Designing a minibinder against the ribosomal processing cysteine protease Prp

The binder covered a largely helical surface of Prp from Bacillota, where small and hydrophobic side chains lay among threonines and glutamines, with acidic residues toward the edge. All structures and binding outcomes described here were computed, and none was measured.

Target sequence: MVSILIKRDLSGLLCGFTCSGHADYSDKGFDIVCSGISALTQTTLLALNQLVDLELQVEAEPKTGFLDCKWSPDDPLKQAQADLLVGAMRLGLSEIQKLYPKNLKLLEVEV

Starting binder, 79 residues: NKEDYKKDLNSVFEGAKKAVLSFIKALKKEAKKRGKEDEYDDELDKLEKKVKKLKDADDAAELFIINEEVFEIMLKVFQ

Structure prediction before any mutation:
């Protein structure tokens, strides 16, 4: 199972996301789940940095499938742009979860 | 350090590029399983060629857009 946590601060402002865990290679849809999640999370990370110019704190462990991305929500314009990009990521992840509900757990948490 | 940060972003870009290419390949396989390869293989091949031409993190916007197009195809393949 892959777990994706979308993180908000105590004020409710989006401040990061974490991808962890592995799809089981014996499960139906392993290739789509693994590659689709990686494509969504990593293209979104790049867009947050390159298009929104957010100062990101990133940790990645490719061997374990771990990716952690976080930022401080200081600029309202950048925050609105981040909300849109992460919103698009959430919609794509939600579609994968509908197709393969045993392989993906998508949660929002307060940090 | 800005230079070290940029090296890390290019590493993430290469990972993202590989992930999008793997996703395209997985969708072509699924479309074939569903008898839909004639409908989507040409578009997926075109997107794959576009991704392969991208060079580094400066291409992040184009990679993001291509990935959104790939996801639209995923929704159609699974209909």
């Amino acid at each position: 199972m892959v777990s994706i946590l979308i993180k908000r601060d105590l004020s409710g402002l989006l401040c990061g996301f974490t991808c962890s865990g592995h799809a089981d290679y014996s499960d139906k849809g392993f290739d789509i789940v693994c590659s689709g999640i990686s494509a969504l999370t990593q293209t979104t990370l790049l867009a947050l940095n390159q298009l929104v110019d957010l100062e990101l704190q990133v940790e990645a462990e490719p061997k374990t499938g771990f990716l952690d991305c976080k930022w401080s929500p200081d600029d309202p314009l950048k925050q609105a742009q981040a909300d849109l990009l992460v919103g698009a990521m959430r919609l794509g992840l939600s579609e994968i979860q509908k197709l393969y509900p045993k392989n993906l757990k998508l949660l929002e948490v307060e940090v | 350090n800005k230079e070290d940060y940029k090296k890390d972003l290019n590493s993430v870009f290469e990972g993202a590029k590989k992930a999008v290419l793997s996703f395209i390949k997985a969708l072509k396989k699924e479309a074939k399983k569903r008898g839909k390869e004639d409908e989507y293989d040409d578009e997926l091949d075109k997107l794959e060629k576009k991704v392969k031409k991208l060079k580094d993190a400066d291409d992040a916007a184009e990679l993001f857009i291509i990935n959104e197009e790939v996801f639209e195809i995923m929704l159609k393949v699974f209909q």

Binder helix 1 ran along the target from Asp31 to Asn49, while helix 3 met both that stretch and the one from Leu85 to Tyr100. Each candidate was made from the running best, initially the starting design. Residues below belong to the binder unless marked as the target's.

1. The pair p.Leu9Arg and p.Ala16Glu was predicted to destabilize the complex severely. Leu9 had rested against target Asn49, and Ala16 had made a backbone hydrogen bond to target Gln42. Long, charged side chains may have fitted poorly there, but no reliable bound structure emerged.

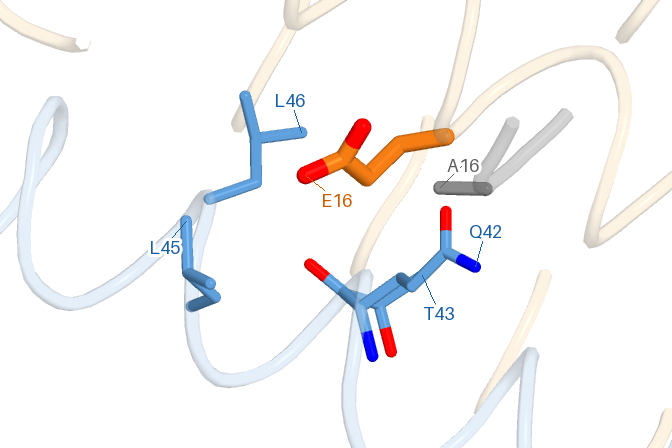
The p.Ala16Glu site, with the old side chain gray, the new one orange, and target Gln42, Thr43, Leu45 and Leu46 blue. Dashes in these pictures mark polar contacts in a single prediction; some don't hold up in repeat predictions, and the text doesn't count them.

2. Combining p.Val20Tyr, p.Phe64Leu and p.Phe71Tyr gave a much poorer predicted binder. Tyr20 gained hydrogen bonds to target Thr43 and the Ala39 backbone. However, Leu64 lost target Thr44, Ala47 and Leu85, and Tyr71 lost target Gly36, Leu40 and Ile96. The new polar bonds apparently could not replace that packing.

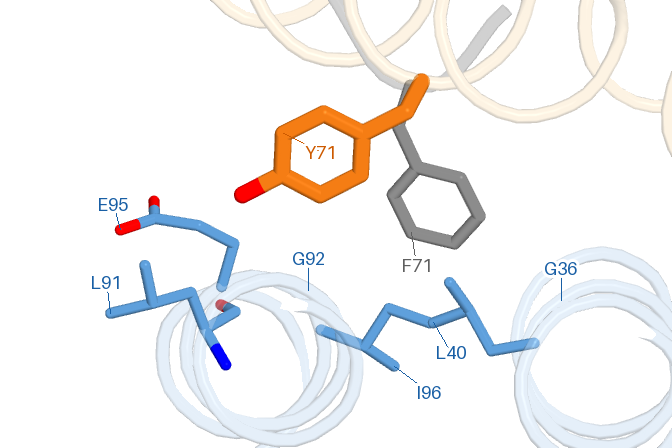
The p.Phe71Tyr site with target Gly36, Leu40, Gly92, Glu95 and Ile96.

3. Together, p.Val20Ile, p.Phe23Met and p.Glu68Gln were predicted to diminish binding. Met23 kept the ring's partners, target Ser35 and Gly36, and added Ile32. But Ile20 only grazed target Ala39, where valine had packed, and Gln68 lost an already faint contact, suggesting a looser fit.

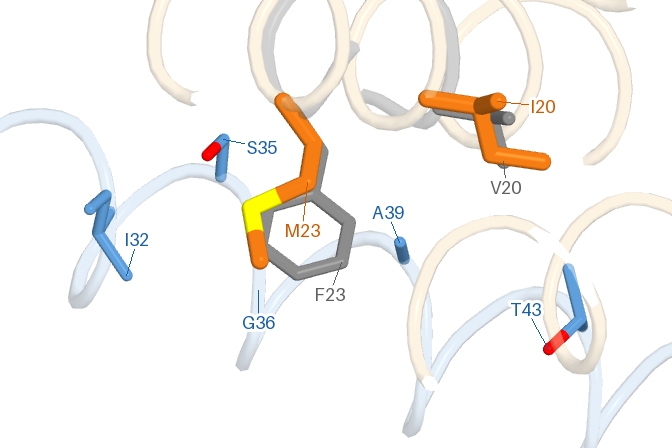
Mutations p.Phe23Met and p.Val20Ile beside target Ile32, Ser35, Gly36, Ala39 and Thr43.

4. With p.Ala16Asn and p.Phe71Leu, predicted binding diminished sharply, and the binder could not be placed with confidence. Phe71 had bridged two helices through target Gly36, Leu40, Gly92 and Ile96. Leucine may have been too short for this, though Asn16 could also have disturbed the fit at target Gln42.

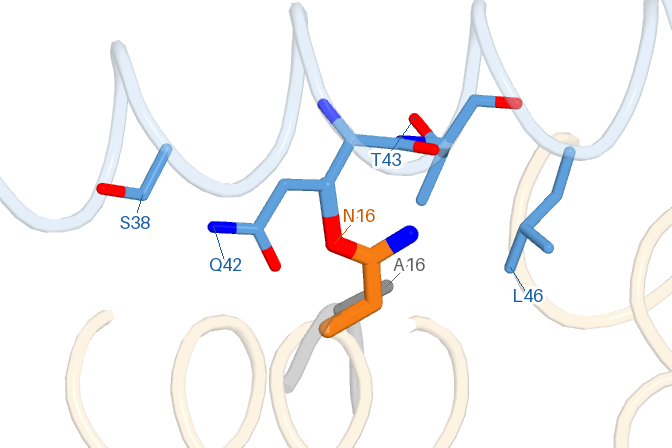
The p.Ala16Asn site with target Ser38, Gln42, Thr43 and Leu46.

5. The candidate carrying p.Phe64Tyr and p.Phe71Val was a poorer predicted binder. Tyr64 retained target Thr43, Thr44, Ala47 and Leu85, whereas Val71 reached only target Leu40. The lost bridge at position 71 was therefore the likelier cause.

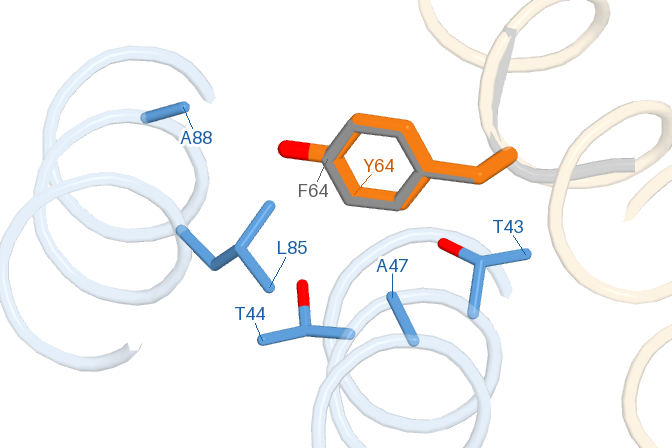
Mutation p.Phe64Tyr among target Thr43, Thr44, Ala47, Leu85 and Ala88.

6. Introducing p.Phe13Tyr and p.Lys29Arg was predicted to destabilize the complex. Tyr13 still lay against target Leu46, and Arg29 preserved the salt bridge to target Asp31, so the contacts did not explain the decline.

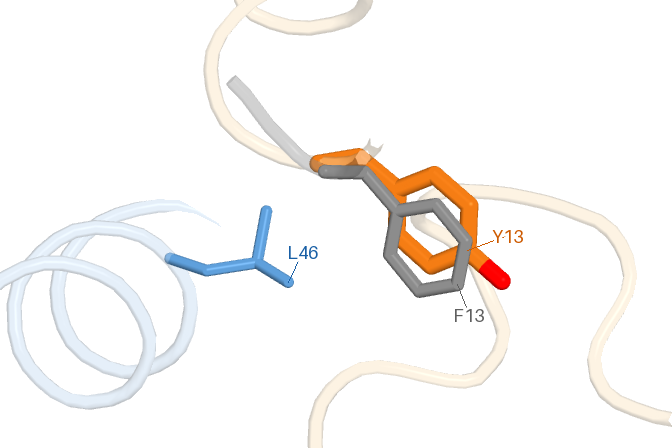
Mutation p.Phe13Tyr beside target Leu46.

7. Mutations p.Leu9Thr and p.Ala26Tyr made a poorer predicted binder. Tyr26 kept alanine's partners, target Asp31 and Ile32, while position 9 switched from target Asn49 to Gln50. Hydrogen bonds from Tyr5 to target Asn49 and from the Ala57 backbone to target Gln50 disappeared, perhaps loosening that end of the interface.

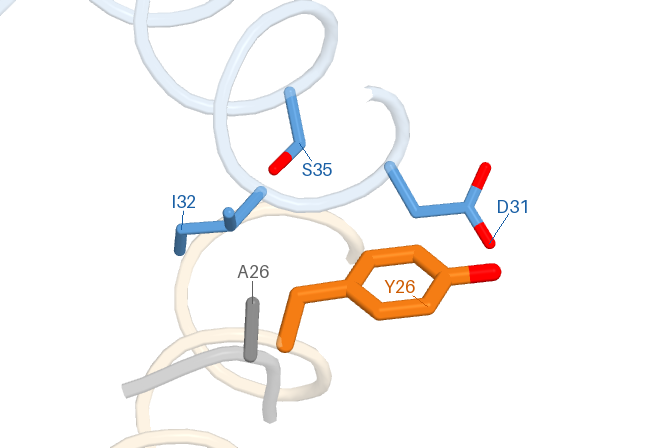
The p.Ala26Tyr site with target Asp31, Ile32 and Ser35.

8. The set p.Phe13Ile, p.Phe23Val and p.Phe71Leu was predicted to diminish binding greatly, leaving no dependable bound arrangement. The rings had covered target Leu46, Ser35 and Gly36, and the patch around target Gly92. Smaller aliphatic groups probably could not fill the same space.

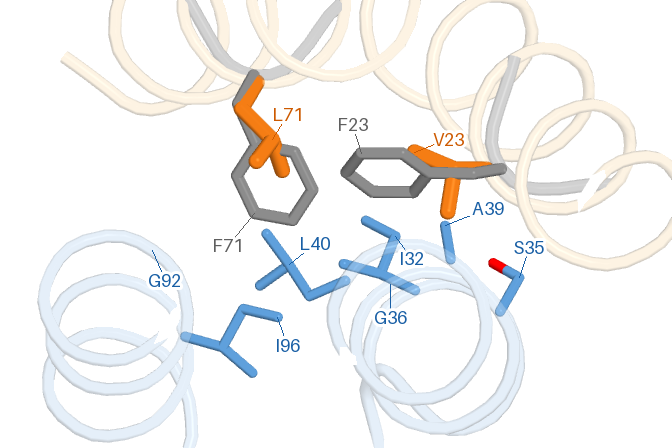
Mutations p.Phe23Val and p.Phe71Leu, overlaid on the earlier design's pose, with target Ser35, Gly36, Leu40, Gly92 and Ile96.

9. A candidate with p.Ala19Val, p.Phe23Met and p.Ala26Asn was a far poorer predicted binder, and its placement was uncertain. Ala19 had sat against target Ser38 and Ala39, and Ala26 against target Asp31 and Ile32. Since Met23 had been accommodated in candidate 3, crowding at the alanine sites was a plausible contributor.

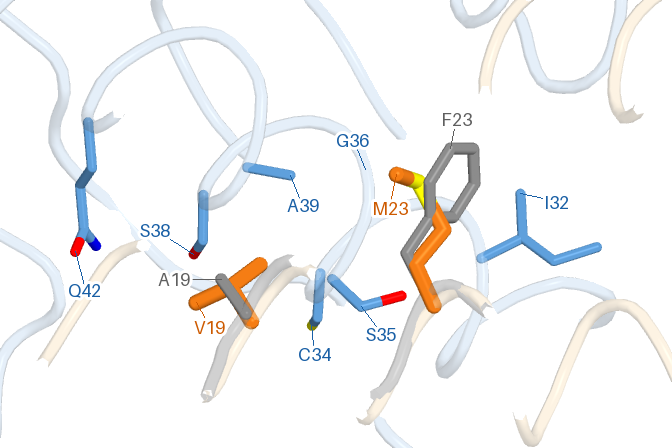
Mutations p.Ala19Val and p.Phe23Met, overlaid on the earlier design's pose, with target Ser35, Gly36, Ser38 and Ala39.

10. Together, p.Val12Ile, p.Ser22Asp and p.Phe64Tyr were predicted to stabilize the complex. The larger Ile12 kept target Leu46 and reached Leu45 too. Asp22, like serine, only brushed target Ser35, and Tyr64 held target Thr43, Ala47 and Leu85 but not Thr44. Extra hydrophobic burial at position 12 may have helped, although no mutation was tested alone. All three were carried forward in the new running best.

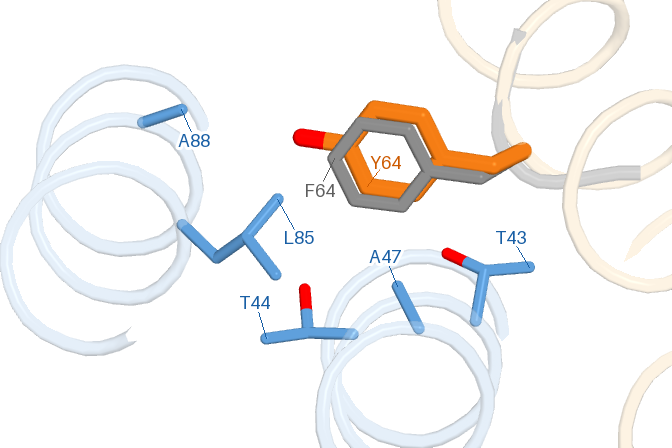
The p.Phe64Tyr site with target Thr43, Thr44, Ala47, Leu85 and Ala88.

11. Adding p.Glu30Leu and p.Phe71Arg was predicted to destabilize the complex strongly. Arg71 formed a salt bridge with target Glu95 but gave up target Gly92 and Ile96. Position 30 lost target Ile32, and Met74 lost target Ile96 and Leu99. An ion pair seemed a poor exchange for this nonpolar packing.

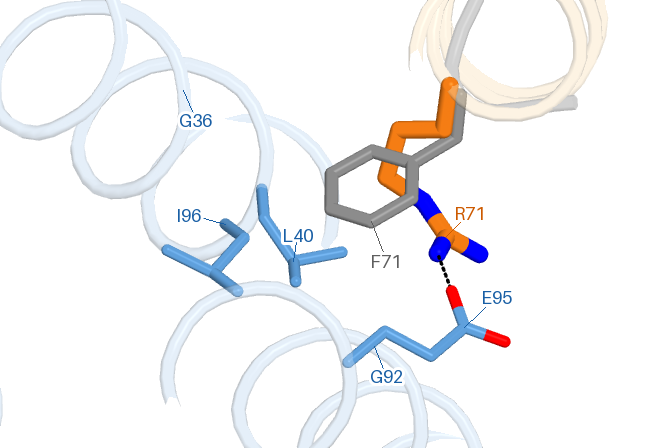
Mutation p.Phe71Arg among target Gly36, Leu40, Gly92, Glu95 and Ile96.

12. With p.Ala16Thr and p.Leu63Val, predicted binding was essentially unchanged. Thr16 kept the backbone hydrogen bond to target Gln42, added one through its side chain, and touched target Thr43 and Leu46. Val63 met target Thr43 as leucine had. The added contacts brought no clear net gain, and candidate 10 remained the running best.

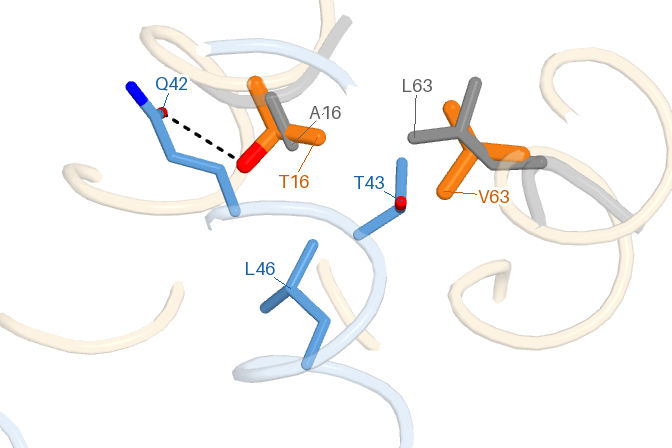
Mutations p.Ala16Thr and p.Leu63Val beside target Gln42, Thr43 and Leu46.

13. Combining p.Ala19Asn, p.Phe23Thr and p.Asn67Leu produced a much poorer predicted binder, with no trustworthy model of the complex. The original residues had covered target Ser35, Gly36, Ser38, Ala39 and Thr43. Such small residues let helices approach closely, so changes in shape were probably hard to absorb.

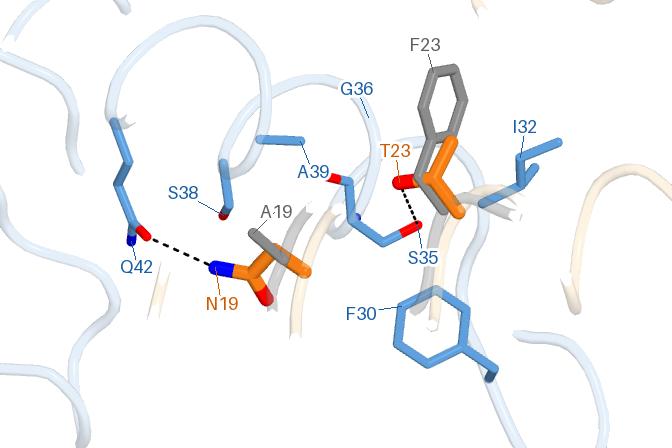
Mutations p.Ala19Asn and p.Phe23Thr near target Ser35, Gly36, Ser38 and Ala39.

14. The set p.Ala26His, p.Lys29Arg and p.Met74Lys was predicted to diminish binding steeply, and the new contacts could not be assigned reliably. Met74 had lain on target Ile96 and Leu99, an unfavorable setting for a charge. Histidine might also have fitted poorly beside target Asp31 and Ile32.

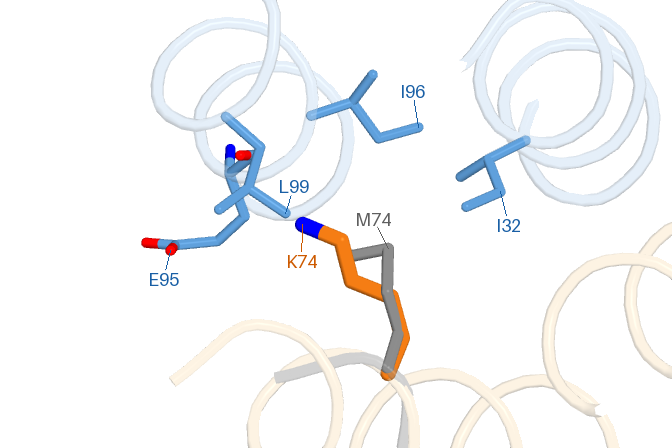
Mutation p.Met74Lys, overlaid on the earlier design's pose, with target Ile32, Glu95, Ile96 and Leu99.

15. The pair p.Asp8Gln and p.Leu75Val was predicted to boost binding. Asp8 had lacked a stable partner, whereas the longer, neutral Gln8 hydrogen-bonded to the backbone of target Val58. Val75 kept leucine's contact with target Glu95. Hydrogen bonds also appeared from Tyr5 to the target Leu56 backbone, and from the Asp58 and Ala60 backbones to target Gln50. This network plausibly explained the gain, and both mutations entered the running best.

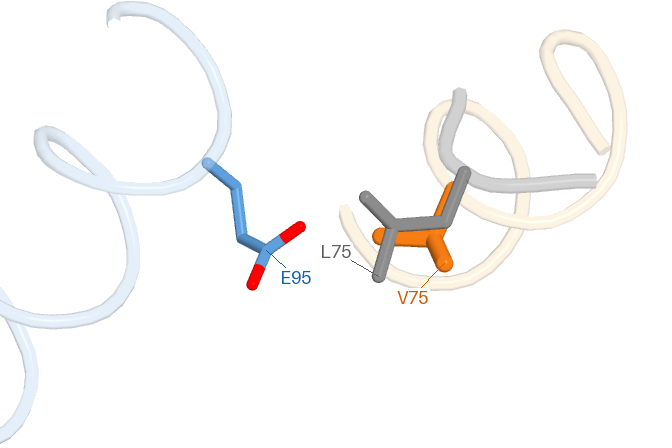
Mutation p.Leu75Val beside target Glu95.

16. Introducing p.Ala26Gln, p.Val75Ala and p.Phe78Leu gave a poorer predicted binder. Gln26 gained a hydrogen bond to the target Phe30 backbone, but Ala75 lost target Glu95 and Leu78 lost target Ile32. Farther away, Tyr5 and Gln8 lost their hydrogen bonds to the target, suggesting that the binder had shifted.

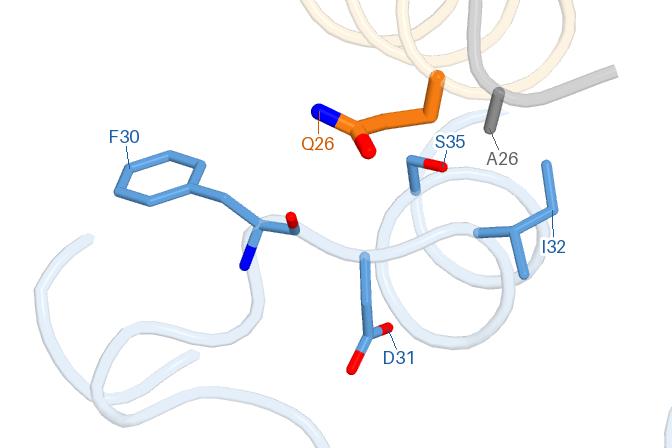
The p.Ala26Gln site with target Phe30, Asp31, Ile32 and Ser35.

17. Mutations p.Gln8Glu, p.Asp22Ser and p.Tyr64Phe were predicted to destabilize the complex greatly. The reversions at 22 and 64 left their contacts intact, but Glu8 lost the bond to target Val58, and neighboring contacts from Tyr5 and Ile12 went with it. Glutamate lacks glutamine's amide hydrogen-bond donor, a possible cause, though the reversions could have contributed.

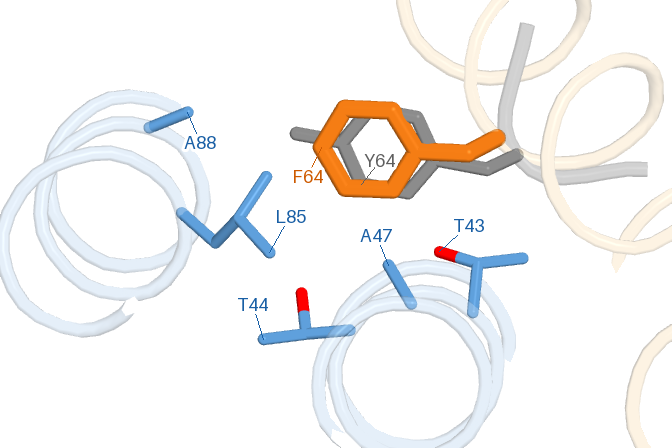
Mutation p.Tyr64Phe among target Thr43, Thr44, Ala47, Leu85 and Ala88.

The overall best was candidate 15, a far better predicted binder than the start, with a confidently modelled interface. It carried p.Asp8Gln, p.Val12Ile, p.Ser22Asp, p.Phe64Tyr and p.Leu75Val.

Final sequence: NKEDYKKQLNSIFEGAKKAVLDFIKALKKEAKKRGKEDEYDDELDKLEKKVKKLKDADDAAELYIINEEVFEIMVKVFQ

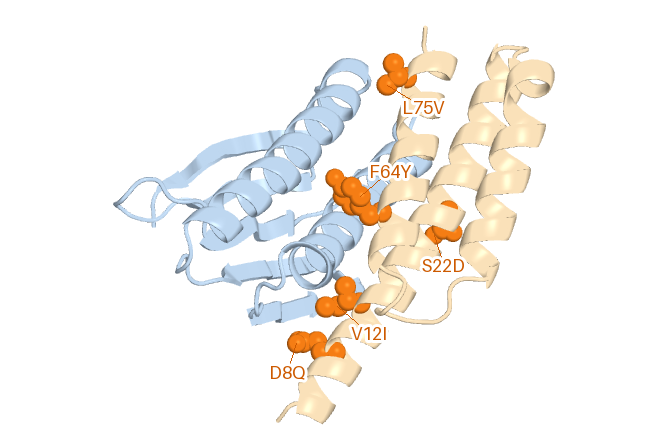
The whole final complex, with the target pale blue, the binder pale orange, and side chains that differ from the start as orange spheres.

Because mutations always came in groups, the preferences of single positions remained inferences. The predictions favored an aromatic core: Phe23 over target Ser35 and Gly36, Tyr64 against target Thr43, Ala47 and Leu85, and Phe71 between target Leu40, Gly92 and Ile96. Around it they favored hydrophobic side chains, with Ile12 and Phe13 at target Leu46, and Met74 and Phe78 at target Leu99. Alanine suited positions 19 and 26, while position 16 accepted alanine or threonine.

At the edges, the favored design used Tyr5 and a neutral Gln8 to hydrogen-bond to the target backbone, and Lys29 to pair with target Asp31. The predictions disfavored candidates that shrank the core rings, replaced Phe71, enlarged Ala19 or Ala26, or put charge at positions 8, 9, 16 or 74. New polar contacts did not pay when existing packing was lost alongside them.